# Fitting a two-helix binder to an archaeal integrase domain

Start with a tyrosine. It stands on a helix of our target, an SSV1 integrase C-terminal domain-containing protein from the TACK group, with a histidine one turn away and positively charged side chains close by. Across this surface lies a 63-residue minibinder made of two helices.

Here is the target: MSEPKRSLYPWEVELLNTERRLWVKARTGEWVRRYLMFNGPSSVYEMFNEYKQYILAAKEAGYLKKTRKMPTFSSFAHFIYKLRKAGFIRKLTDDEMRKMGIDQTPLMRGGSPSYFPRSYVTITPLGMRADSWLNVYHRMRRGEL

And here is the starting binder: MRGLSPEELERLEREYERDVREIMESFREELKDLGLSEEQIARIVEEAREFDEELFREYVASL

In silico complex, binder last:
Amino acid sequence: MSEPKRSLYPWEVELLNTERRLWVKARTGEWVRRYLMFNGPSSVYEMFNEYKQYILAAKEAGYLKKTRKMPTFSSFAHFIYKLRKAGFIRKLTDDEMRKMGIDQTPLMRGGSPSYFPRSYVTITPLGMRADSWLNVYHRMRRGEL
Amino acid sequence: MRGLSPEELERLEREYERDVREIMESFREELKDLGLSEEQIARIVEEAREFDEELFREYVASL
């Protein structure tokens, strides 16, 4: 886990080269926005694993300090919750998942079955507007959630 | 990759519980700063906790 499994995508390089320093949450939000715009609806689990690869690859390429702490799943999941409450992303409906062929079969781990409705999210029209992501905290503050 | 050992899983769960507690305490303070009532704050924090737990269970099951 100390080395990335991939190099940075071109759009990740663009994000890292933005001259304007983004507030930490704004940079993570812009990564999520671009990821969903390029990849379409995605599970939160898949996004977290790709986000970790982005951080590792950015460290390897010298954009981030190698000593920077890796994100935890709980911190990422909570950020996804905030983006959902702000209206920038939304969960897919059951109909949407069926039309896309997304498998809802229960997961089997360690010999014990667990049933998990998979949490797939997609970007909203509001989320597509890049400037609105810089105001996530202010939208929550104004009660627009 | 092989699944987590029982010891590794227990460590992951303890880390998760610690992280979520700290996150929710910070989130509660954010909501107080927005002027929400204690009842509103309790409802929103519980909703966030449920969301985070659902995702954590999916995460653990996927390891």
């Amino acid at each position: 886990m100390s080395e990335p499994k991939r190099s940075l995508y071109p759009w990740e390089v663009e994000l890292l080269n933005t001259e304007r320093r983004l507030w930490v949450k704004a940079r993570t939000g812009e990564w999520v926005r671009r990821y969903l715009m390029f990849n379409g609806p995605s599970s939160v689990y898949e996004m977290f694993n790709e986000y970790k690869q982005y951080i590792l690859a950015a460290k390897e390429a010298g954009y981030l300090k190698k000593t920077r702490k890796m994100p935890t799943f709980s911190s990422f999941a909570h950020f996804i919750y905030k983006l959902r409450k702000a209206g920038f992303i939304r969960k897919l409906t059951d109909d949407e998942m069926r039309k896309m062929g997304i498998d809802q079969t229960p997961l089997m781990r360690g010999g014990s079955p667990s049933y998990f409705p998979r949490s797939y999210v997609t970007i909203t029209p509001l989320g597509m507007r890049a400037d609105s992501w810089l105001n996530v905290y202010h939208r929550m503050r104004r009660g627009e959630l | 990759m092989r699944g987590l050992s029982p010891e590794e899983l227990e460590r992951l769960e303890r880390e998760y519980e610690r992280d979520v507690r700290e996150i929710m305490e910070s989130f509660r303070e954010e909501l107080k700063d927005l002027g929400l009532s204690e009842e509103q704050i309790a409802r929103i924090v519980e909703e966030a906790r449920e969301f985070d737990e659902e995702l954590f269970r999916e995460y653990v099951a996927s390891l």

That tyrosine is target Y81, and both binder helices touch it. Every structure and outcome you will hear about comes from a prediction model, and nothing has been measured at the bench. We compare each mutant with the template, meaning the best design so far.

## The end of helix 2 and the face of helix 1

Following V to T at position 20 and S to F at position 62, the binder is predicted to bind more strongly. Position 20, in helix 1, only grazes target S74 either way. Near the end of helix 2, the new ring keeps the serine's contact with target Y45 and also reaches P117, while binder R57 loses target F116. Aromatic rings sit well against proline, but we cannot divide the credit. This mutant becomes the template.

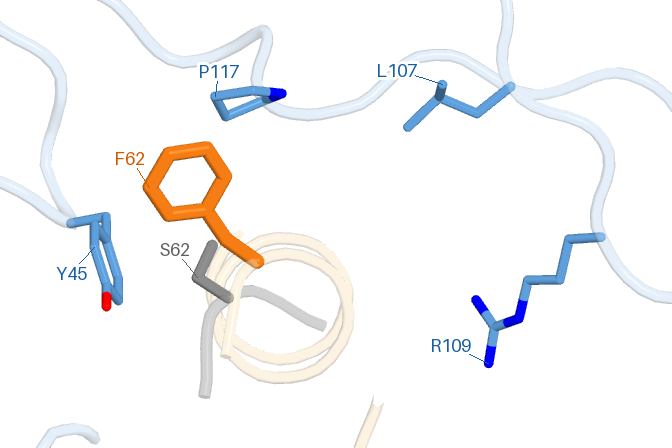
S to F at position 62 near target Y45 and P117, with the old side chain gray, the new one orange and target residues blue. In every panel, a dashed line is a polar contact in that particular model; only those that persist from model to model count as bonds in the text.

With A to S at position 48 and E to K at position 58, predicted affinity falls steeply, and the model cannot place the binder reliably. In the template, these helix 2 residues do different jobs: A48 rests on target Y81, while E58 lies against target R118 and hydrogen-bonds to S119, backbone included. Lysine cannot accept those bonds and brings positive charge near an arginine, a plausible cause, though the serine may contribute.

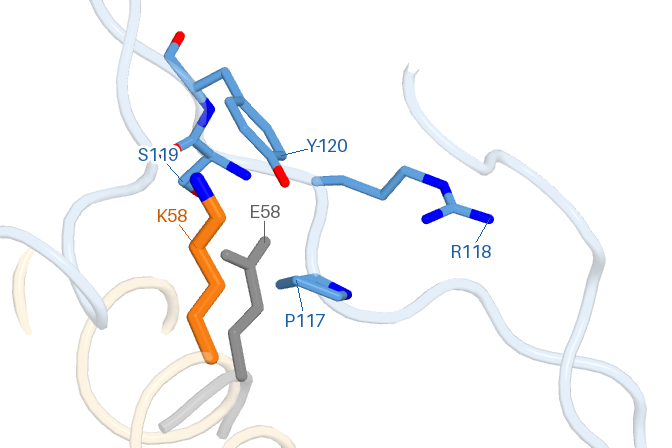
E to K at position 58, overlaid on the template's pose, near target R118 and S119.

With E to M at position 58 alone, the binder is expected to fall far behind the template. Again there is no trustworthy complex. Methionine has similar reach and no charge, so I infer that the loop around target S119 needs the carboxylate itself.

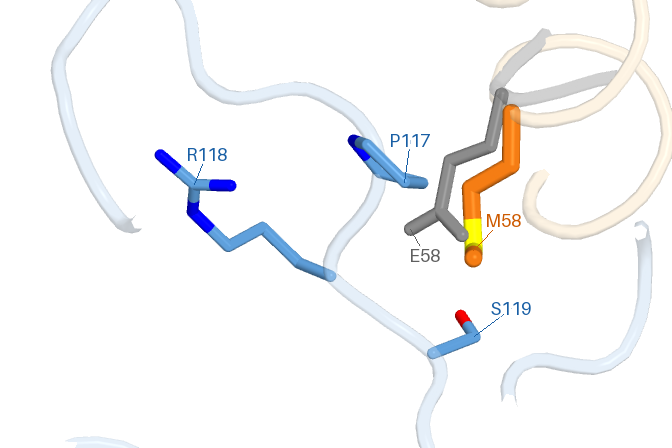
E to M at position 58, overlaid on the template's pose, beside target P117, R118 and S119.

Now take I to Y at position 23 with E to L at position 30. The predicted call is sharply reduced binding, with no dependable arrangement. In helix 1, I23 nestles against target S74, S75 and H78, and E30 forms salt bridges with target K25 and K82. Tyrosine may crowd the first site, and leucine cannot pair with lysines; either could be responsible.

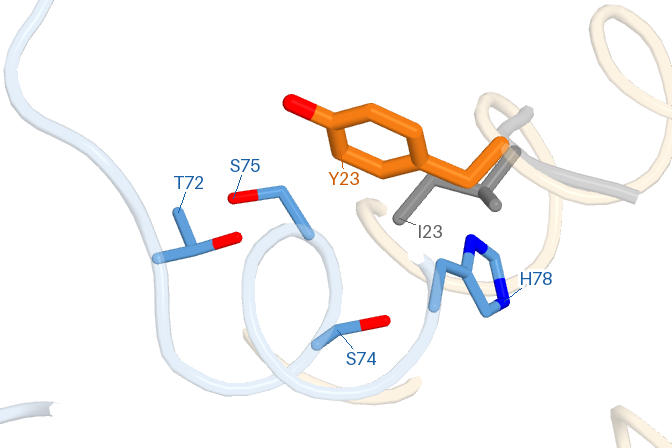
I to Y at position 23, near target S74, S75 and H78.

## Around target Y81 and its charged neighbors

After E to D at position 47 and F back to S at position 62, modelled binding is stronger. The shorter acid in helix 2 still touches and hydrogen-bonds to target Y81, but its salt bridge moves from K85 to R84. Serine keeps target Y45 and gives up P117. Elsewhere, binder F27 loses target M140, and binder E30 loses target K25. Perhaps aspartate pairs more neatly with the arginine; in any case, the ring at 62 is dispensable here. Our new template carries T20 and D47.

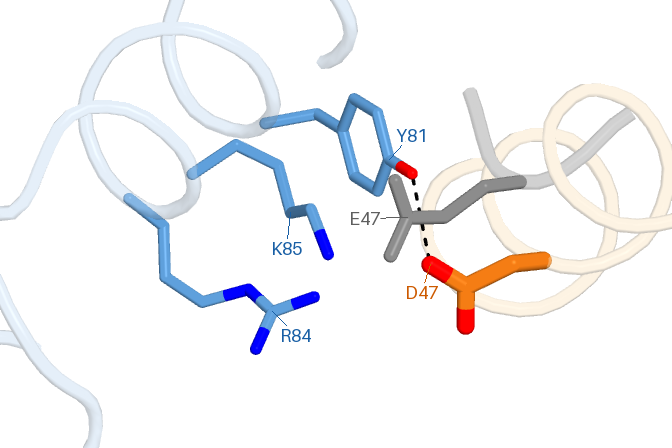
E to D at position 47, beside target Y81, R84 and K85.

For F to L at position 27 with D to N at position 47, predicted affinity drops a long way, and the binder's placement becomes uncertain. Binder F27 spans target H78, Y81, K82 and L145, a surface leucine probably covers less well. Asparagine can still hydrogen-bond, but has no charge for target R84. Both sides of Y81 change at once, so we cannot separate the effects.

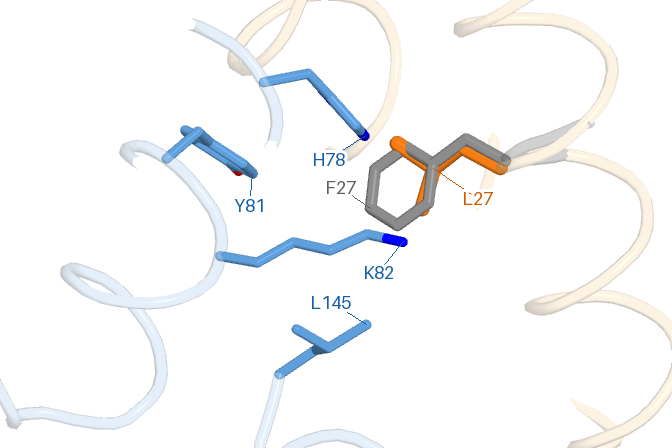
F to L at position 27, overlaid on the template's pose, near target H78, Y81, K82 and L145.

Include E to Y at position 54 and S to A at position 62, and the binder is predicted to trail the template badly. No convincing complex emerges. Binder E54, in helix 2, had a salt bridge with target K91, and S62 touched target Y45. Since position 62 has accepted both serine and phenylalanine, I lean toward blaming the lost acid.

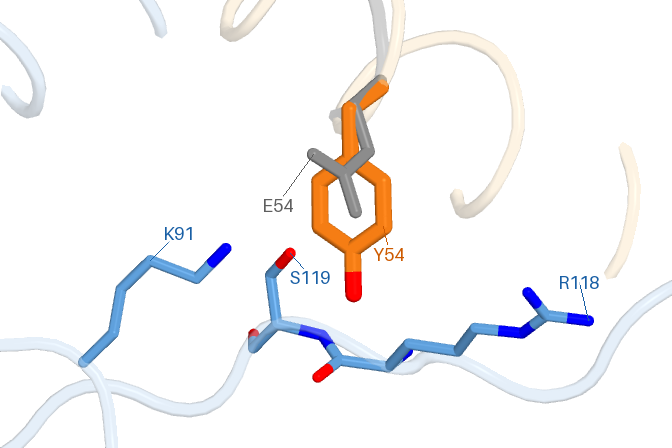
E to Y at position 54, overlaid on the template's pose, near target K91, R118 and S119.

Next is Y to L at position 16 with A to W at position 48. The prediction is much weaker binding, without a settled position on the target. Binder Y16, in helix 1, only brushes target S74 in this template, whereas A48 sits directly against Y81. Tryptophan may not fit there, although it is not tested alone.

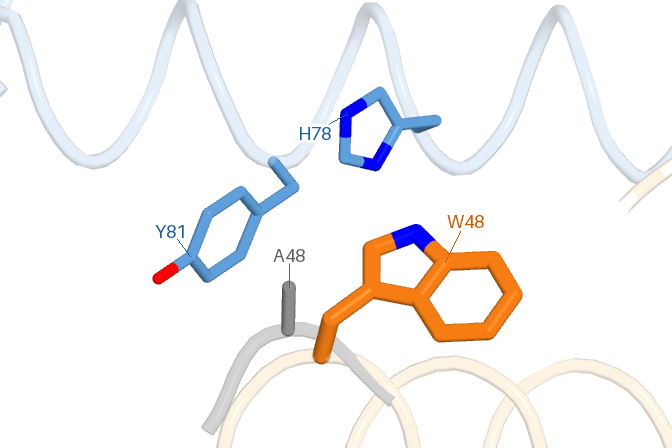
A to W at position 48, overlaid on the template's pose, next to target H78 and Y81.

## Along helix 2 and across to the target's lysines

Following E to M at position 58, now on the D47 template, the binder is predicted to bind far more weakly and cannot be placed with confidence. Here the glutamate hydrogen-bonds to the backbone of target R118 and S119, and to the serine's side chain. Methionine is a poor substitute for such an acceptor, and we now have the same result in two backgrounds.

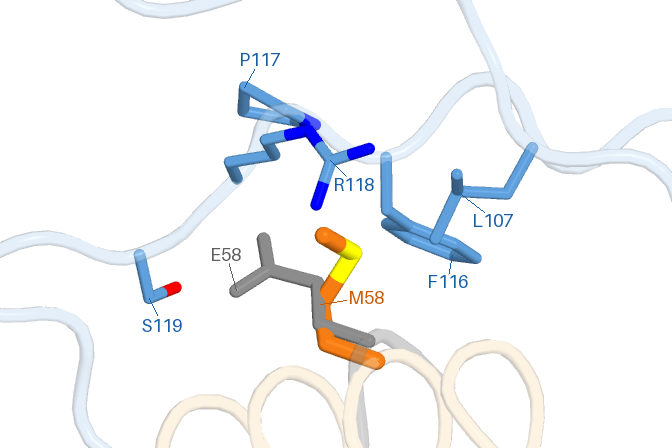
E to M at position 58, near target P117, R118 and S119.

With F to Y at position 51 and E to Q at position 54, computed affinity plunges and the model finds no reliable fit. These look like gentle mutations. But binder F51 lies among target I80, Y81, R84 and K91, where an added hydroxyl may lack room, and glutamine gives up the salt bridge to K91. The latter would agree with the earlier tyrosine at 54, though neither mutant isolates it.

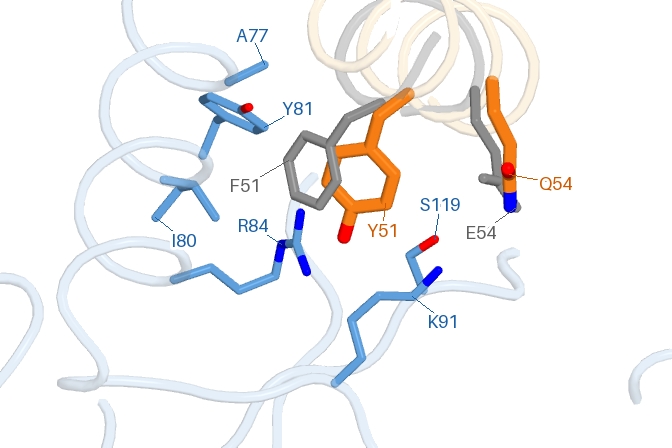
F to Y at position 51 and E to Q at position 54, overlaid on the template's pose, near target I80, Y81, R84 and K91.

Carrying G to D at position 3 and A to L at position 48, the binder should, by prediction, do far worse than the template. Its placement is again unresolved. Binder G3, in the opening loop, has no lasting target contact, which points toward the leucine beside target Y81. Serine, tryptophan and leucine at 48 all appear in heavy losses, always with another mutation, suggesting a snug, nonpolar spot suited to alanine.

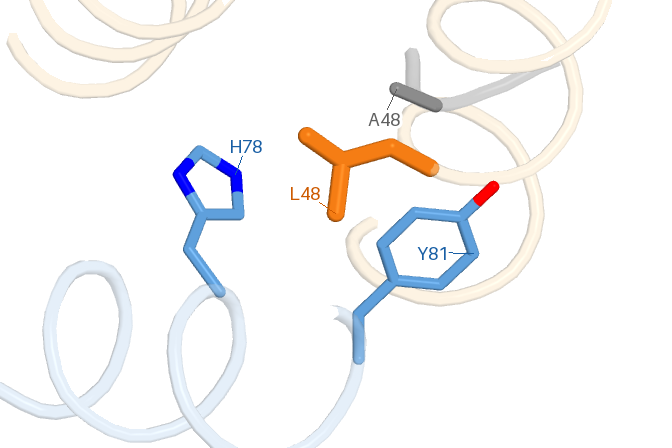
A to L at position 48, beside target H78 and Y81.

Consider E to W at position 30 with D to L at position 47. The predicted call is a severe loss of binding, with no credible complex. Binder E30 had paired with target K82, and D47 with R84, while also hydrogen-bonding to Y81. Hydrophobic replacements probably leave those polar groups without partners.

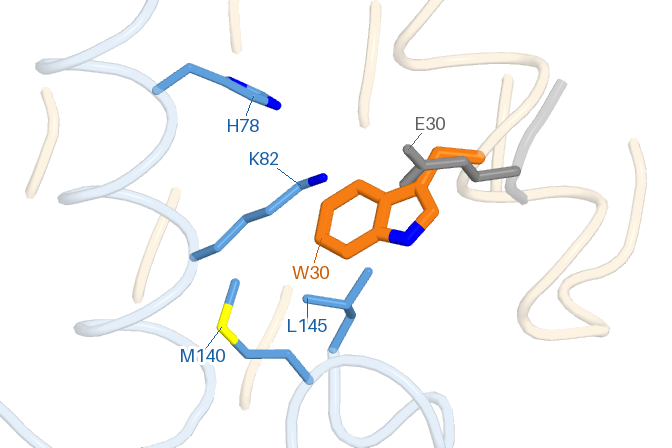
E to W at position 30, overlaid on the template's pose, near target H78, K82 and M140.

## The patch at target A77 and H78

Following D to M at position 52, the binder is predicted to bind far more strongly. The aspartate, in helix 2, touched and hydrogen-bonded to target H78. Methionine gives up that bond but lies across S74, A77 and H78. Binder Y16 also settles against target F73 and S74, with a backbone hydrogen bond to S74. This is a lone mutation, so it earns the credit. My reading is that a flexible, nonpolar chain fills this patch and avoids the cost of burying a charge. M52 joins the template.

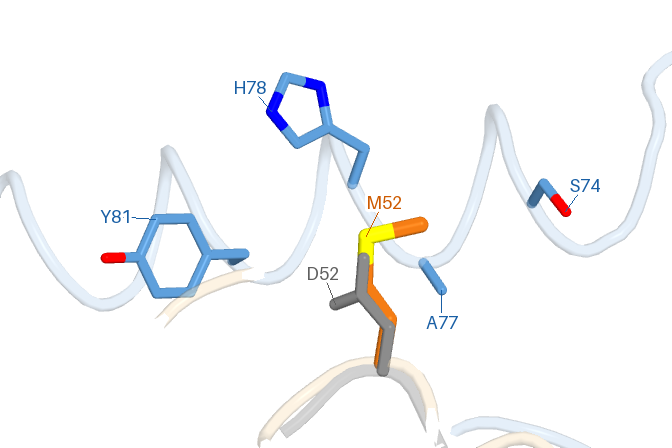
D to M at position 52, among target S74, A77, H78 and Y81.

## The connecting loop and the outer surface

For L to F at position 36 with R to M at position 49, predicted affinity stays about the same. In the loop between the helices, phenylalanine just grazes target L145, where leucine had no regular contact. Position 49, in helix 2, engages the target in neither form. We keep the template.

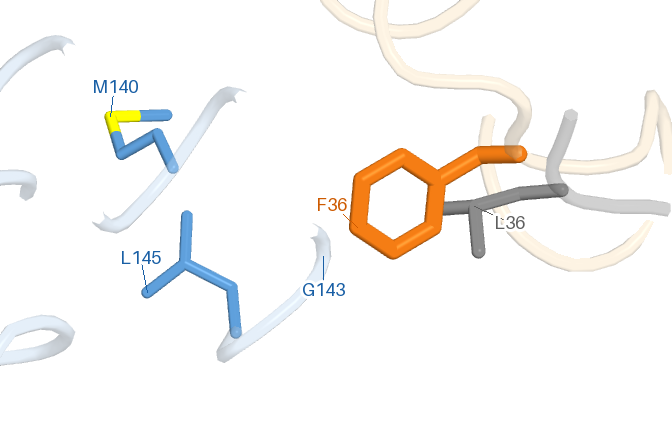
L to F at position 36, near target M140, G143 and L145.

With E to A at position 25 and A to D at position 42, the binder is expected to track the template closely. Neither position, one in each helix, holds a contact with the target before or after. Binder L34 picks up target G143, and binder R57 picks up target F116, to no evident benefit.

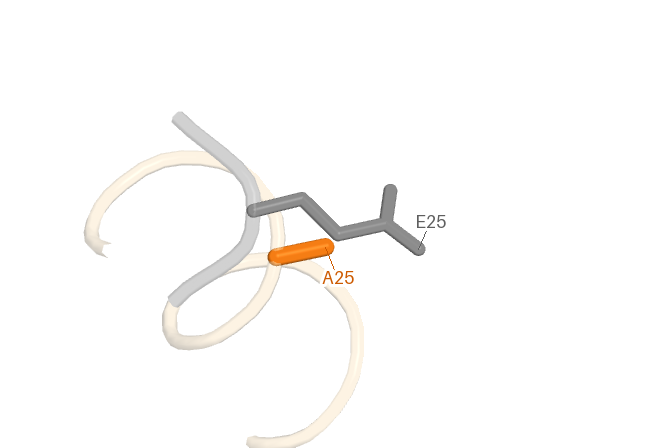
E to A at position 25, with no target residue close enough to draw.

Now try M to G at position 1 with L to F at position 36. The predicted call is essentially unchanged binding. Both loop positions start without steady contacts; glycine now skims target R109, and phenylalanine rests on R141. Binder Y59 gains a hydrogen bond to target K52, and binder A61 meets target L107. Extra contacts at the rim evidently need not improve a design.

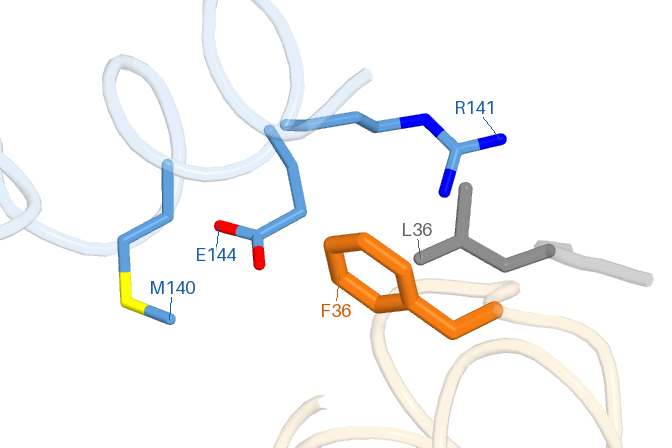
L to F at position 36, near target M140, R141 and E144.

## Target V44, F73 and the S119 loop

After L to V at position 55 and L to F at position 63, modelled binding is about as strong as before. In helix 2, valine keeps target V44 and F73 but no longer reaches A77, while terminal position 63 stays out of contact. Binder Y16 loses its packing against target F73 and S74, and binder E54 gains a hydrogen bond to target S119. The shorter side chain seems adequate.

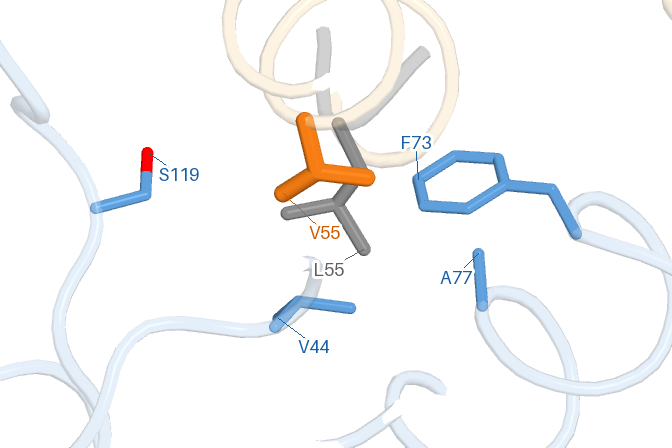
L to V at position 55, near target V44, F73 and A77.

With F to L at position 27 and E to D at position 58, predicted affinity goes down. Leucine only brushes target H78, where the ring covered H78, Y81 and K82. Aspartate forms a salt bridge with target R118 but loses the hydrogen bonds to S119. Helix 1 also sheds contacts from Y16, M24 and E30, although binder F51 and L63 gain target K91 and Y45, respectively. Either shortening could explain the decline, and the template stays.

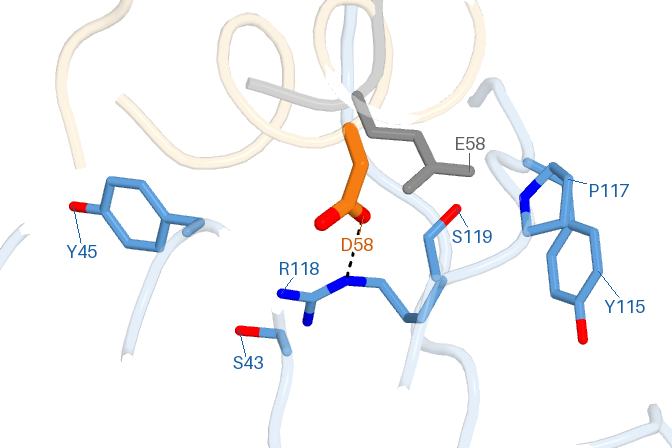
E to D at position 58, near target P117, R118 and S119.

With L to A at position 55 alone, the binder is predicted to keep pace with the template. Alanine still touches target V44 and F73, losing A77. Binder F51 now reaches target V44 and binder E58 reaches target Y45, while Y16 no longer lies against target S74. Neighbors may be compensating; as with valine, bulk here appears optional.

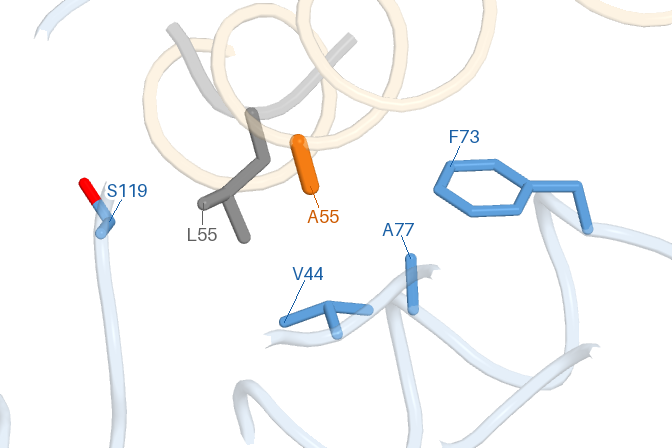
L to A at position 55, near target V44, F73 and A77.

## What this surface asks of a binder

The best design carries V to T at position 20, E to D at position 47 and D to M at position 52. It has a confidently modelled interface and is predicted to bind far better than the starting binder.

Here is its sequence: MRGLSPEELERLEREYERDTREIMESFREELKDLGLSEEQIARIVEDAREFMEELFREYVASL

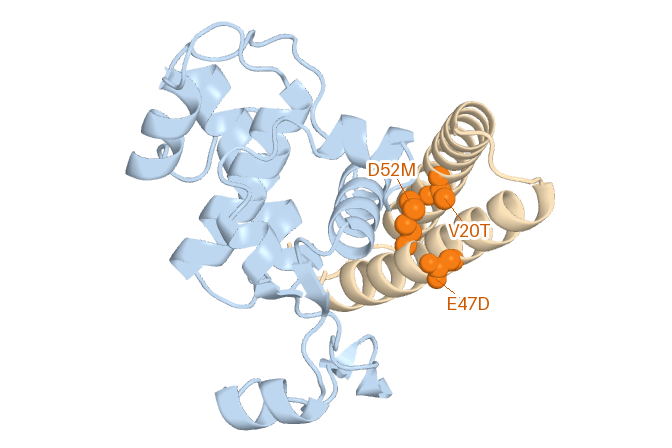
The final complex, with the target pale blue, the binder pale orange and side chains that differ from the start as orange spheres.

The predictions favor a nonpolar center on target A77, H78 and Y81. Methionine at binder position 52 has the clearest support. Around it, keep I23, the rings of F27 and F51, and a small A48, remembering that these are only tested in paired mutants. Binder Y59, never mutated, covers target Y45, F48 and F73, and T20 hydrogen-bonds to target S74 in the final model.

Around that center, the predictions favor acids: E58 for hydrogen bonds to the target's S119 loop and, less directly, D47 for Y81, R84 and K85, E30 for K82, and E54 near K91. Position 55 accepts smaller nonpolar residues, and the outer positions we sampled offer little to gain. Avoid removing those acids, crowding target Y81, or putting aspartate back at position 52, where this target appears to prefer a hydrophobic side chain.